An arginine projects from a helix of the target, an HTH arsR-type domain-containing protein, and side chains from the second and third helices of a 73-residue minibinder gather around it. The binding effects described here, like the structures, are computed estimates that only experiments could confirm.

Target sequence: MHLVPAERAGRRTIDGHRVCDAIAAIGEPGHVRTWADRFALLADPGRLALLLALHRTGPLAVSDLAVATGMRDPAVSQALRLLRAAGVVAGEKDGRVVRYRVIDPLAADLLKHCTAETD

Starting binder: GLSLEEFKAMMEEDPEKVQELIVARLEEKSGDGSEAAKDAAFSVAWNIMEKADPYWLNGEPEKALEVVNEALN

Here is the predicted structure of the unmutated complex.
């Protein structure tokens, strides 16, 4: 059990080599937290709805997203500010209109599985 | 500029109001009512909020305010 931390090395195992494989998959401190934070960012129904709309259509402005999701404009704007700060979306300025699009390829891959559409 | 308490209250209510204040201040400073000047004020204000938002969301409201007040003063 060469990957087992010293503080756990005296504990009984059934399949020690599989325990080492499990530890390797969990990774360094912080690895699981990084992924958990990413999933938490996507777990919000409002944020997920916005991302699904953007993934399907490409760039949309706040007012269009508000119509599509049923969210109020301030709520859409606040959710997009969070997603932008996290690097999931980017805004593209066109005069005084900003259209947002998904830029995180991992989020885009996950959204393929979340769509209500078939085909 | 905004006090910390004013800034926090506005950001909690609607961050777009802070952005609108910056736009208004920049349009005032320019004294130019052209559409190009309004587009420029909007673009600068939007970029300022893009710089401030990560500080605000990461629990650093004083740093976020510092960025905003550079534009308002």
């Amino acid at each position: 059990m060469h990957l087992v931390p010293a503080e756990r090395a005296g504990r009984r195992t059934i399949d020690g080599h599989r325990v080492c494989d499990a530890i390797a998959a969990i990774g360094e401190p912080g690895h699981v937290r990084t992924w958990a934070d990413r999933f938490a960012l996507l777990a919000d129904p409002g944020r997920l709805a916005l991302l699904l709309a953007l993934h399907r259509t490409g760039p949309l402005a706040v007012s269009d997203l508000a119509v599509a999701t049923g969210m109020r404009d301030p709520a859409v704007s606040q959710a997009l500010r969070l997603l932008r700060a996290a690097g999931v979306v980017a805004g593209e300025k066109d005069g005084r209109v900003v259209r947002y699009r998904v830029i995180d390829p991992l989020a885009a891959d996950l959204l393929k599985h979340c769509t209500a559409e078939t085909d | 500029g905004l006090s910390l308490e004013e800034f926090k209250a506005m950001m909690e209510e609607d961050p777009e109001k802070v952005q609108e204040l910056i736009v208004a201040r920049l349009e005032e400073k320019s004294g130019d009512g052209s559409e190009a000047a309004k587009d420029a004020a909007f673009s600068v204000a939007w970029n300022i909020m893009e710089k401030a938002d990560p500080y605000w969301l990461n629990g650093e409201p004083e740093k976020a305010l510092e960025v905003v007040n550079e534009a308002l003063n």

That arginine is the target's Arg81, and its helix also presents Ser77, Gln78, Leu82, Arg84 and Ala85. Next to it, the target's strands supply Lys93 and Val98, with Arg96 on the loop between them. The binder lays its third helix across this positively charged surface, while its second helix meets the Ser77 end.

## Step 1: Asn47Asp + Asn73Gln

The binder's Asn47, on helix 3, hydrogen-bonds to the target's Lys93, while its terminal Asn73 has no lasting contact. With Asn47Asp + Asn73Gln, the design is predicted to bind better, and both swaps are carried forward. Asp47 forms a salt bridge with Lys93, and Gln73 stays free of the target. The new charge pair is the likely reason, though neither swap is tested alone.

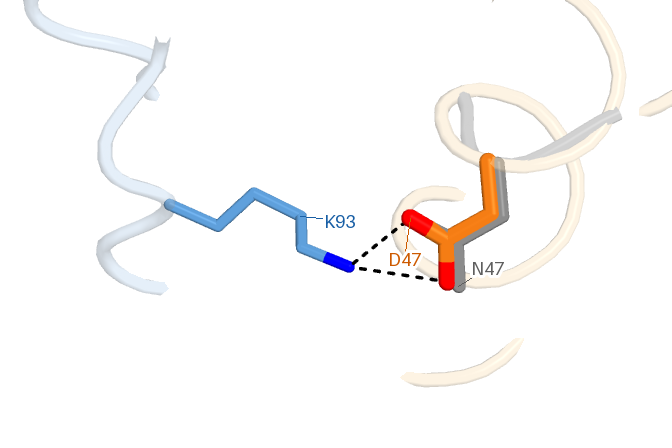
Asn47Asp beside the target's Lys93, with the old side chain gray, the new one orange and the target residue blue. Throughout, dashed lines are the polar contacts of just the one model drawn; a bond that most other predictions lack is treated as absent in the text.

## Step 2: Ser43Asp

Ser43Asp changes a serine one turn earlier, which also hydrogen-bonds to the target's Lys93. This variant is predicted to bind worse than the best design so far, so serine stays. Asp43 does form a salt bridge with the lysine, and the binder gains contacts with the target's Pro74 and Gln78. The contacts don't explain the loss, but another carboxylate between the binder's Asp39 and Asp47 may crowd like charges together.

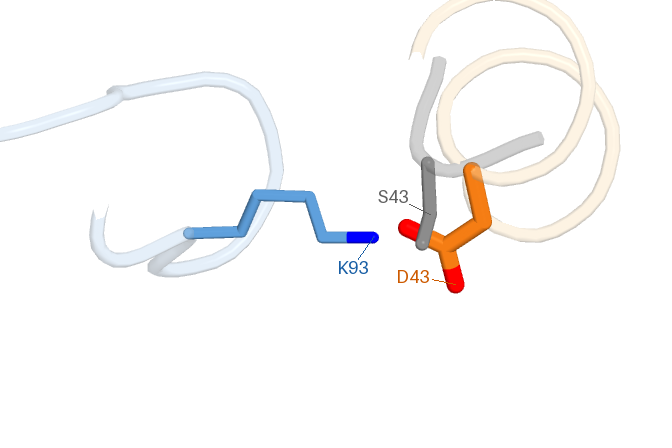
Ser43Asp with the target's Lys93.

## Step 3: Asp47Glu

Asp47Glu adds a methylene to the acid paired with the target's Lys93. The design is predicted to bind worse, and Asp47 is retained. Glu47 makes the same salt bridge, so the difference may lie in the cost of holding a longer, more flexible side chain in place.

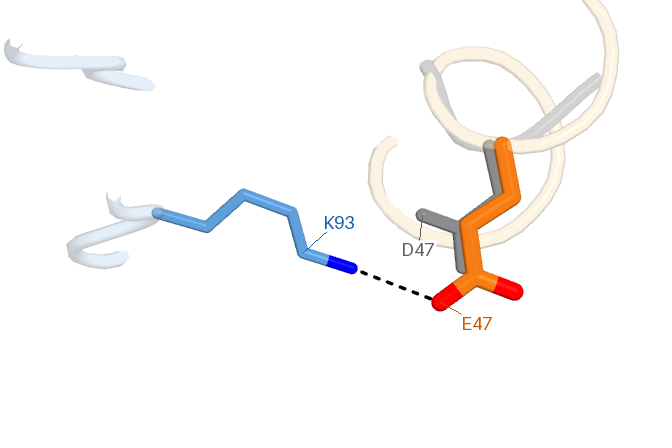
Asp47Glu with the target's Lys93.

## Step 4: Lys38Tyr

In the best design so far, Lys38 on helix 3 only grazes the target's Arg96. Lys38Tyr is predicted to bind worse and is dropped. The ring does rest against Arg96, so the contacts offer no clear cause. Possibly the lysine helps balance the nearby Glu35 and Asp39 on its own helix.

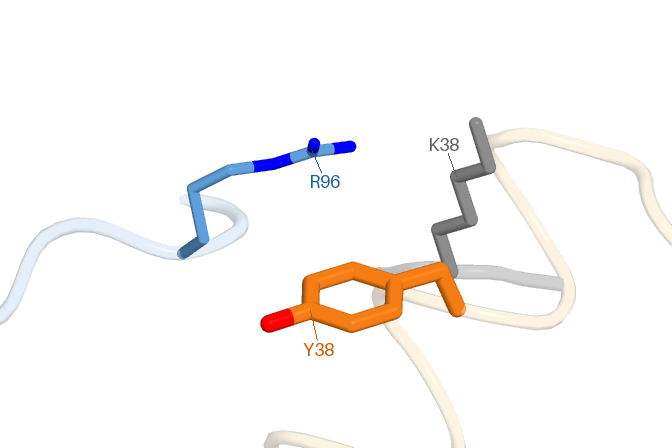
Lys38Tyr near the target's Arg96.

## Step 5: Glu16Asp + Ser43Asp

The binder's Glu16, on helix 2, lies against the target's Ser77, hydrogen-bonds to it and forms a salt bridge with Arg81. Glu16Asp + Ser43Asp shortens this acid and again replaces the serine bonded to the target's Lys93. Together the swaps are predicted to bind worse, and the pair is set aside.

Asp16 keeps the hydrogen bond and salt bridge, and Asp43 pairs with Lys93. The binder's Phe42 also reaches that lysine, while its Glu50 leaves the target's Arg84. Given step 2, Asp43 is the likelier cause.

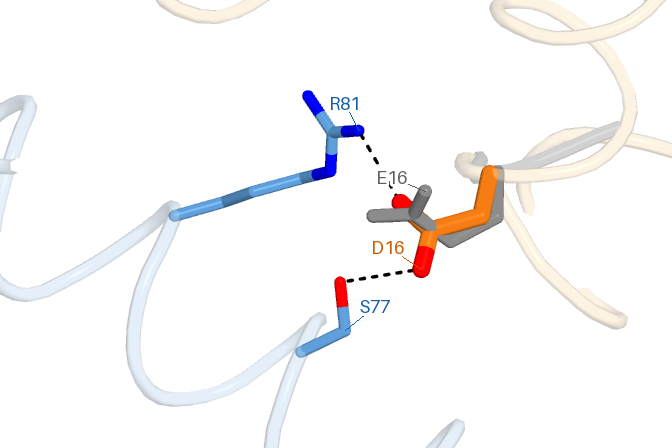
Glu16Asp with the target's Ser77 and Arg81.

## Step 6: Glu35Phe

Near the start of helix 3, Glu35 forms a salt bridge with the target's Arg96. With Glu35Phe, the design is predicted to bind far worse, so glutamate remains. The phenylalanine finds no steady partner, and the binder's Asp39 loses its own bridge to Arg96. This suggests that the acids cooperate to hold the loop arginine in position.

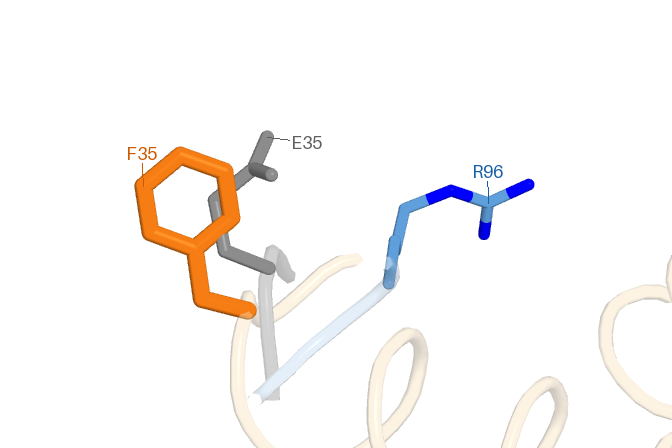
Glu35Phe and the target's Arg96.

## Step 7: Gly1Pro

Gly1Pro alters the binder's first residue, which has no stable contact with the target. Predicted binding is about the same, and glycine is kept. Proline makes no lasting contact either, as one would expect at a terminus away from the interface.

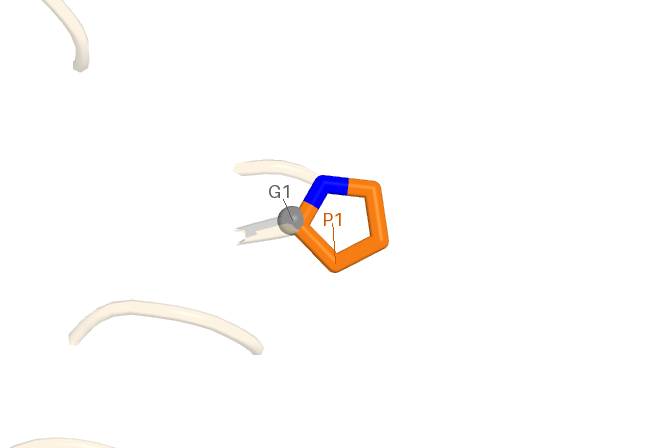
Gly1Pro, with no target residue close enough to be drawn.

## Step 8: Asp53Glu

Asp53, on helix 3, sits against the target's Arg81 and forms salt bridges with both Arg81 and Arg84. The Asp53Glu variant is predicted to bind worse and goes no further.

Glu53 preserves those interactions, and the binder's Leu57 gains contact with the target's Ala85 and Ala86. On helix 2, however, Pro15 leaves the target's Gln78 and Glu16 loses its hydrogen bond to Ser77. The longer acid probably shifts the binder at that helix's expense.

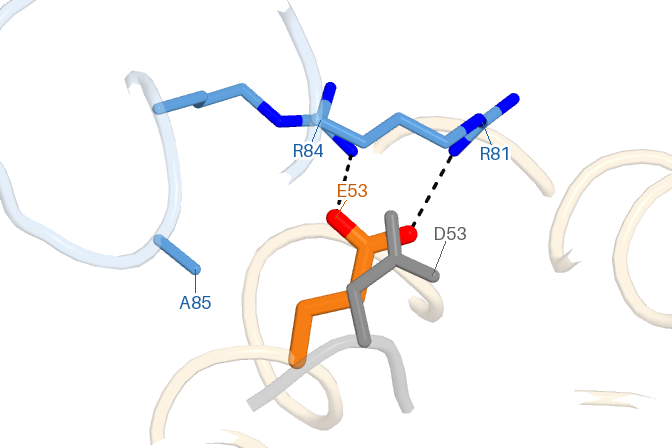
Asp53Glu among the target's Arg81, Arg84 and Ala85.

## Step 9: Glu16Arg

Glu16Arg reverses the charge of the side chain that engages the target's Ser77 and Arg81. The result is predicted to bind worse, leaving the best design so far unchanged. Arg16 lies against the target's Asp73 and Ser77, but the hydrogen bond and salt bridge are gone, and the binder's Pro15 slips off Gln78. Repulsion from Arg81 plausibly adds to these losses.

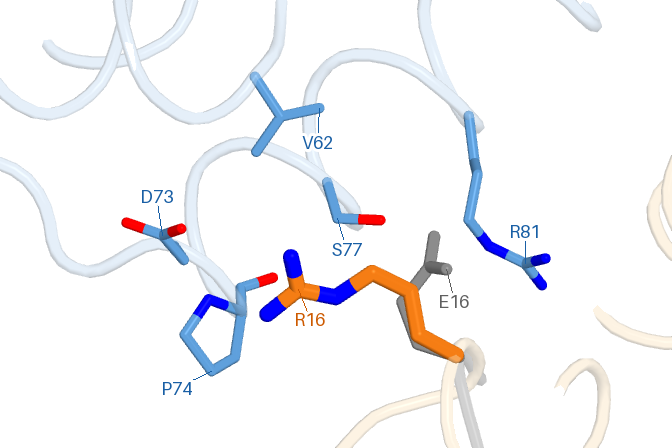
Glu16Arg with the target's Val62, Asp73, Pro74, Ser77 and Arg81.

## Step 10: Pro15Leu

Pro15Leu replaces the helix 2 proline nestled against the target's Gln78 and Arg81. It is predicted to bind worse, so proline stays. Leu15 touches the same residues and adds a backbone hydrogen bond to Arg81, but that arginine loses its hydrogen bond with the binder's Gln19 and its close packing with Asp53. The bulkier residue seems to disturb the arrangement around it.

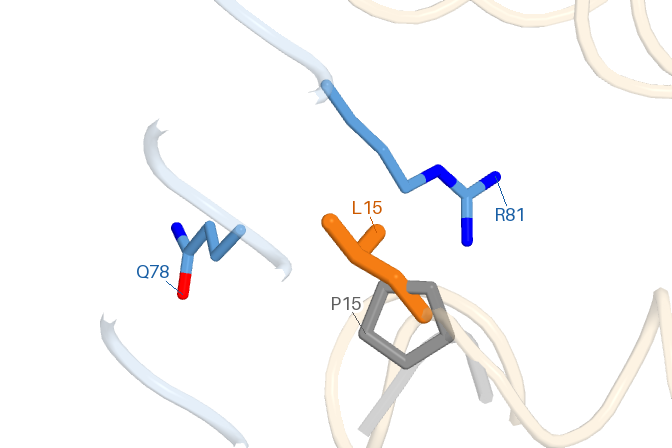
Pro15Leu beside the target's Gln78 and Arg81.

## Step 11: Glu16Asp

Glu16Asp now comes alone, shortening the acid that meets the target's Ser77 and Arg81. This design is predicted to bind better and becomes the best design so far. Asp16 gives up some packing against Ser77 but retains the hydrogen bond and the salt bridge, perhaps with less flexibility to lose on binding. That strengthens the case against Asp43 in step 5.

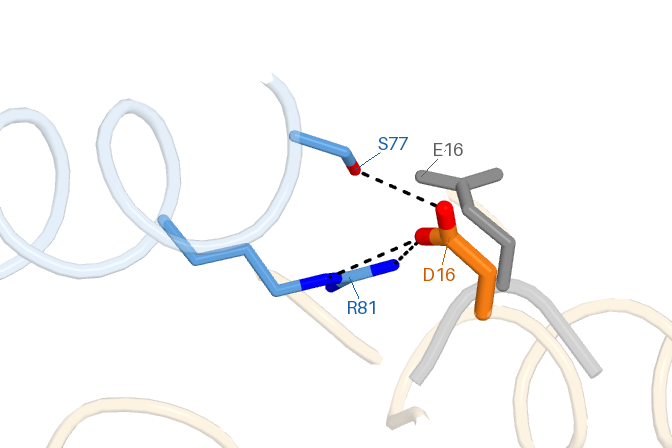
Glu16Asp beside the target's Ser77 and Arg81.

## Step 12: Trp46Tyr

In the middle of helix 3, Trp46 spans the target's helix and strands, touching Arg84, Gly91, Lys93 and Val98. Trp46Tyr is predicted to bind better and is carried forward. The smaller ring no longer reaches Gly91, but it keeps the other contacts and adds a hydrogen bond to Arg84. Tyrosine probably suits this spot because it offers both a flat surface for packing and a hydroxyl for the polar surroundings.

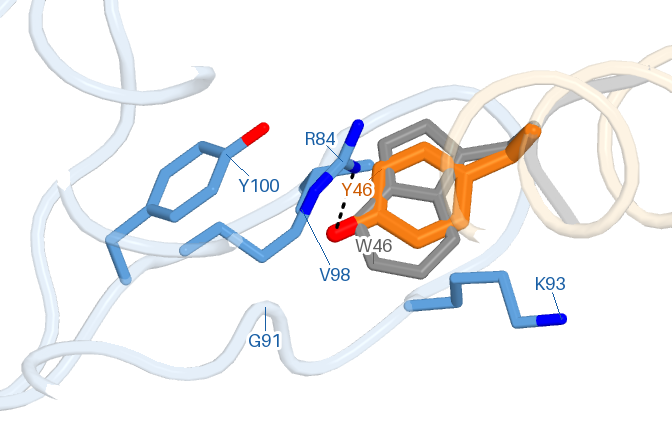
Trp46Tyr among the target's Arg84, Gly91, Lys93, Val98 and Tyr100.

## Step 13: Pro54Val

Pro54Val changes a helix 3 residue resting on the target's Ala85. The design is predicted to bind about as well as before, and the swap is not adopted. Val54 still meets Ala85, and the binder's Leu57 gains contact with Ala85 and Ala86. Extra nonpolar contact at this edge apparently adds little.

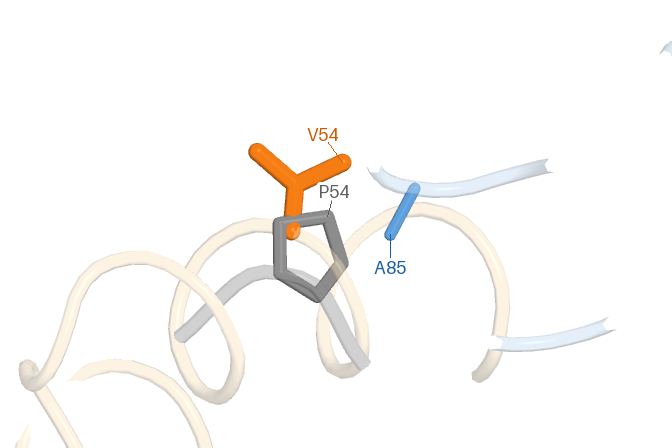
Pro54Val with the target's Ala85.

## Step 14: Phe42Gln + Pro54Asp

The binder's Phe42 lies against the target's Arg96 and Val98, and its Pro54 against Ala85. Phe42Gln + Pro54Asp makes both positions polar. The pair is predicted to bind far worse and is discarded.

Gln42 keeps Arg96 but loses Val98, and Asp54 scarcely reaches Ala85, although the binder's Glu50 gains a salt bridge with the target's Arg84. Lost hydrophobic packing is a reasonable explanation, but the effects of the swaps cannot be separated.

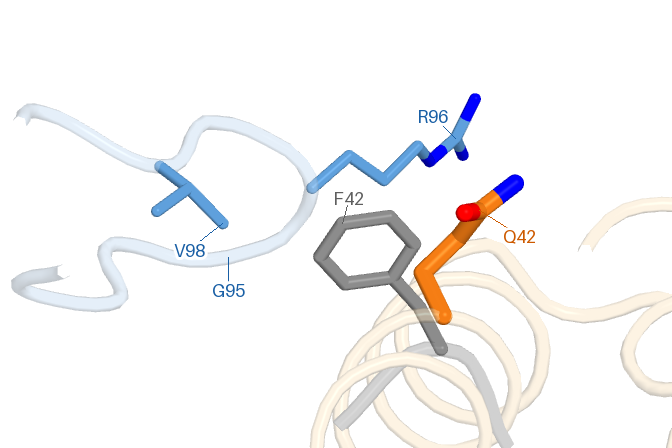
Phe42Gln with the target's Gly95, Arg96 and Val98.

## Step 15: Asp16Glu + Ser43Glu

Asp16Glu + Ser43Glu lengthens the acid bonded to the target's Ser77 and Arg81 and replaces the serine bonded to Lys93. This combination is predicted to bind worse, and neither swap is kept. Glu16 now only brushes its partners, while Glu43 lies along Lys93 and hydrogen-bonds to the backbone of the target's Gly95. Either could contribute, since one undoes step 11 and the other again puts an acid at position 43.

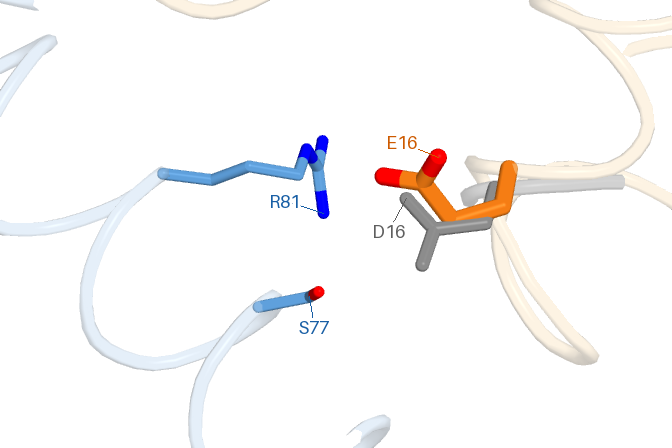
Asp16Glu with the target's Ser77 and Arg81.

## Step 16: Leu57Tyr

Toward the end of helix 3, Leu57 touches the target's Leu82. Leu57Tyr leaves predicted binding essentially unchanged, so leucine stays. Tyr57 spreads over the target's Arg81, Leu82 and Ala85, but as in step 13, broader contact here seems to bring no net benefit.

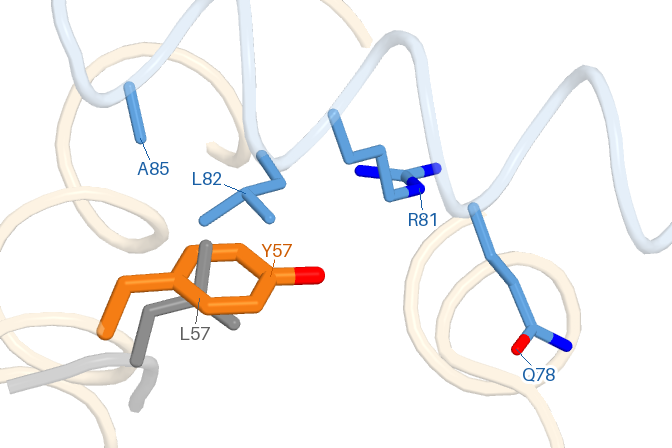
Leu57Tyr near the target's Gln78, Arg81, Leu82 and Ala85.

## The resulting design

The best design overall comes from step 12 and carries Glu16Asp + Trp46Tyr + Asn47Asp + Asn73Gln. It is predicted to bind far better than the starting binder, and its interface is modelled with confidence.

Final binder: GLSLEEFKAMMEEDPDKVQELIVARLEEKSGDGSEAAKDAAFSVAYDIMEKADPYWLNGEPEKALEVVNEALQ

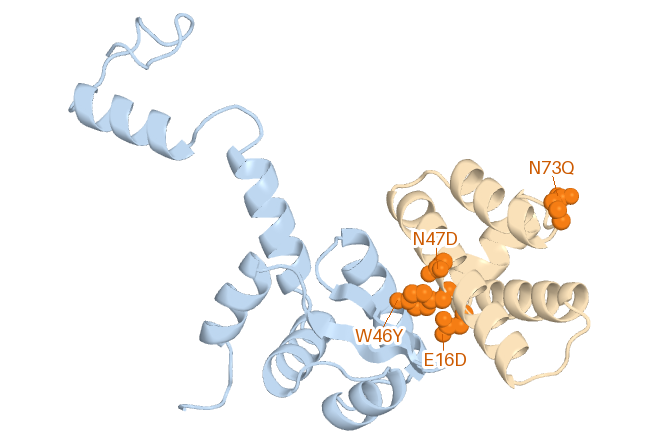
The final complex, with the target pale blue, the binder pale orange and the side chains that differ from the start as orange spheres.

## What this target wants

The predictions favor carefully placed acids facing the target's basic residues: binder Asp16 at Arg81, Asp53 between Arg81 and Arg84, Asp47 at Lys93, and Glu35 with Asp39 at Arg96. Length matters as well as charge, since aspartate is preferred to glutamate at binder positions 16, 47 and 53.

Between these charge pairs, the favored design places the rings of Phe42 and Tyr46 over the target's Val98, with the tyrosine also hydrogen-bonding to Arg84. It keeps a compact Pro15 and a polar Gln19 beside the target's Arg81, and a small, neutral Ser43 beside Lys93. Valine at binder position 54 and tyrosine at 57 are tolerated without predicted gain.

The predictions argue against an acid at binder position 43, a positive charge at 16, a bulky leucine at 15, aromatic replacements at 35 or 38, and making 42 and 54 polar together.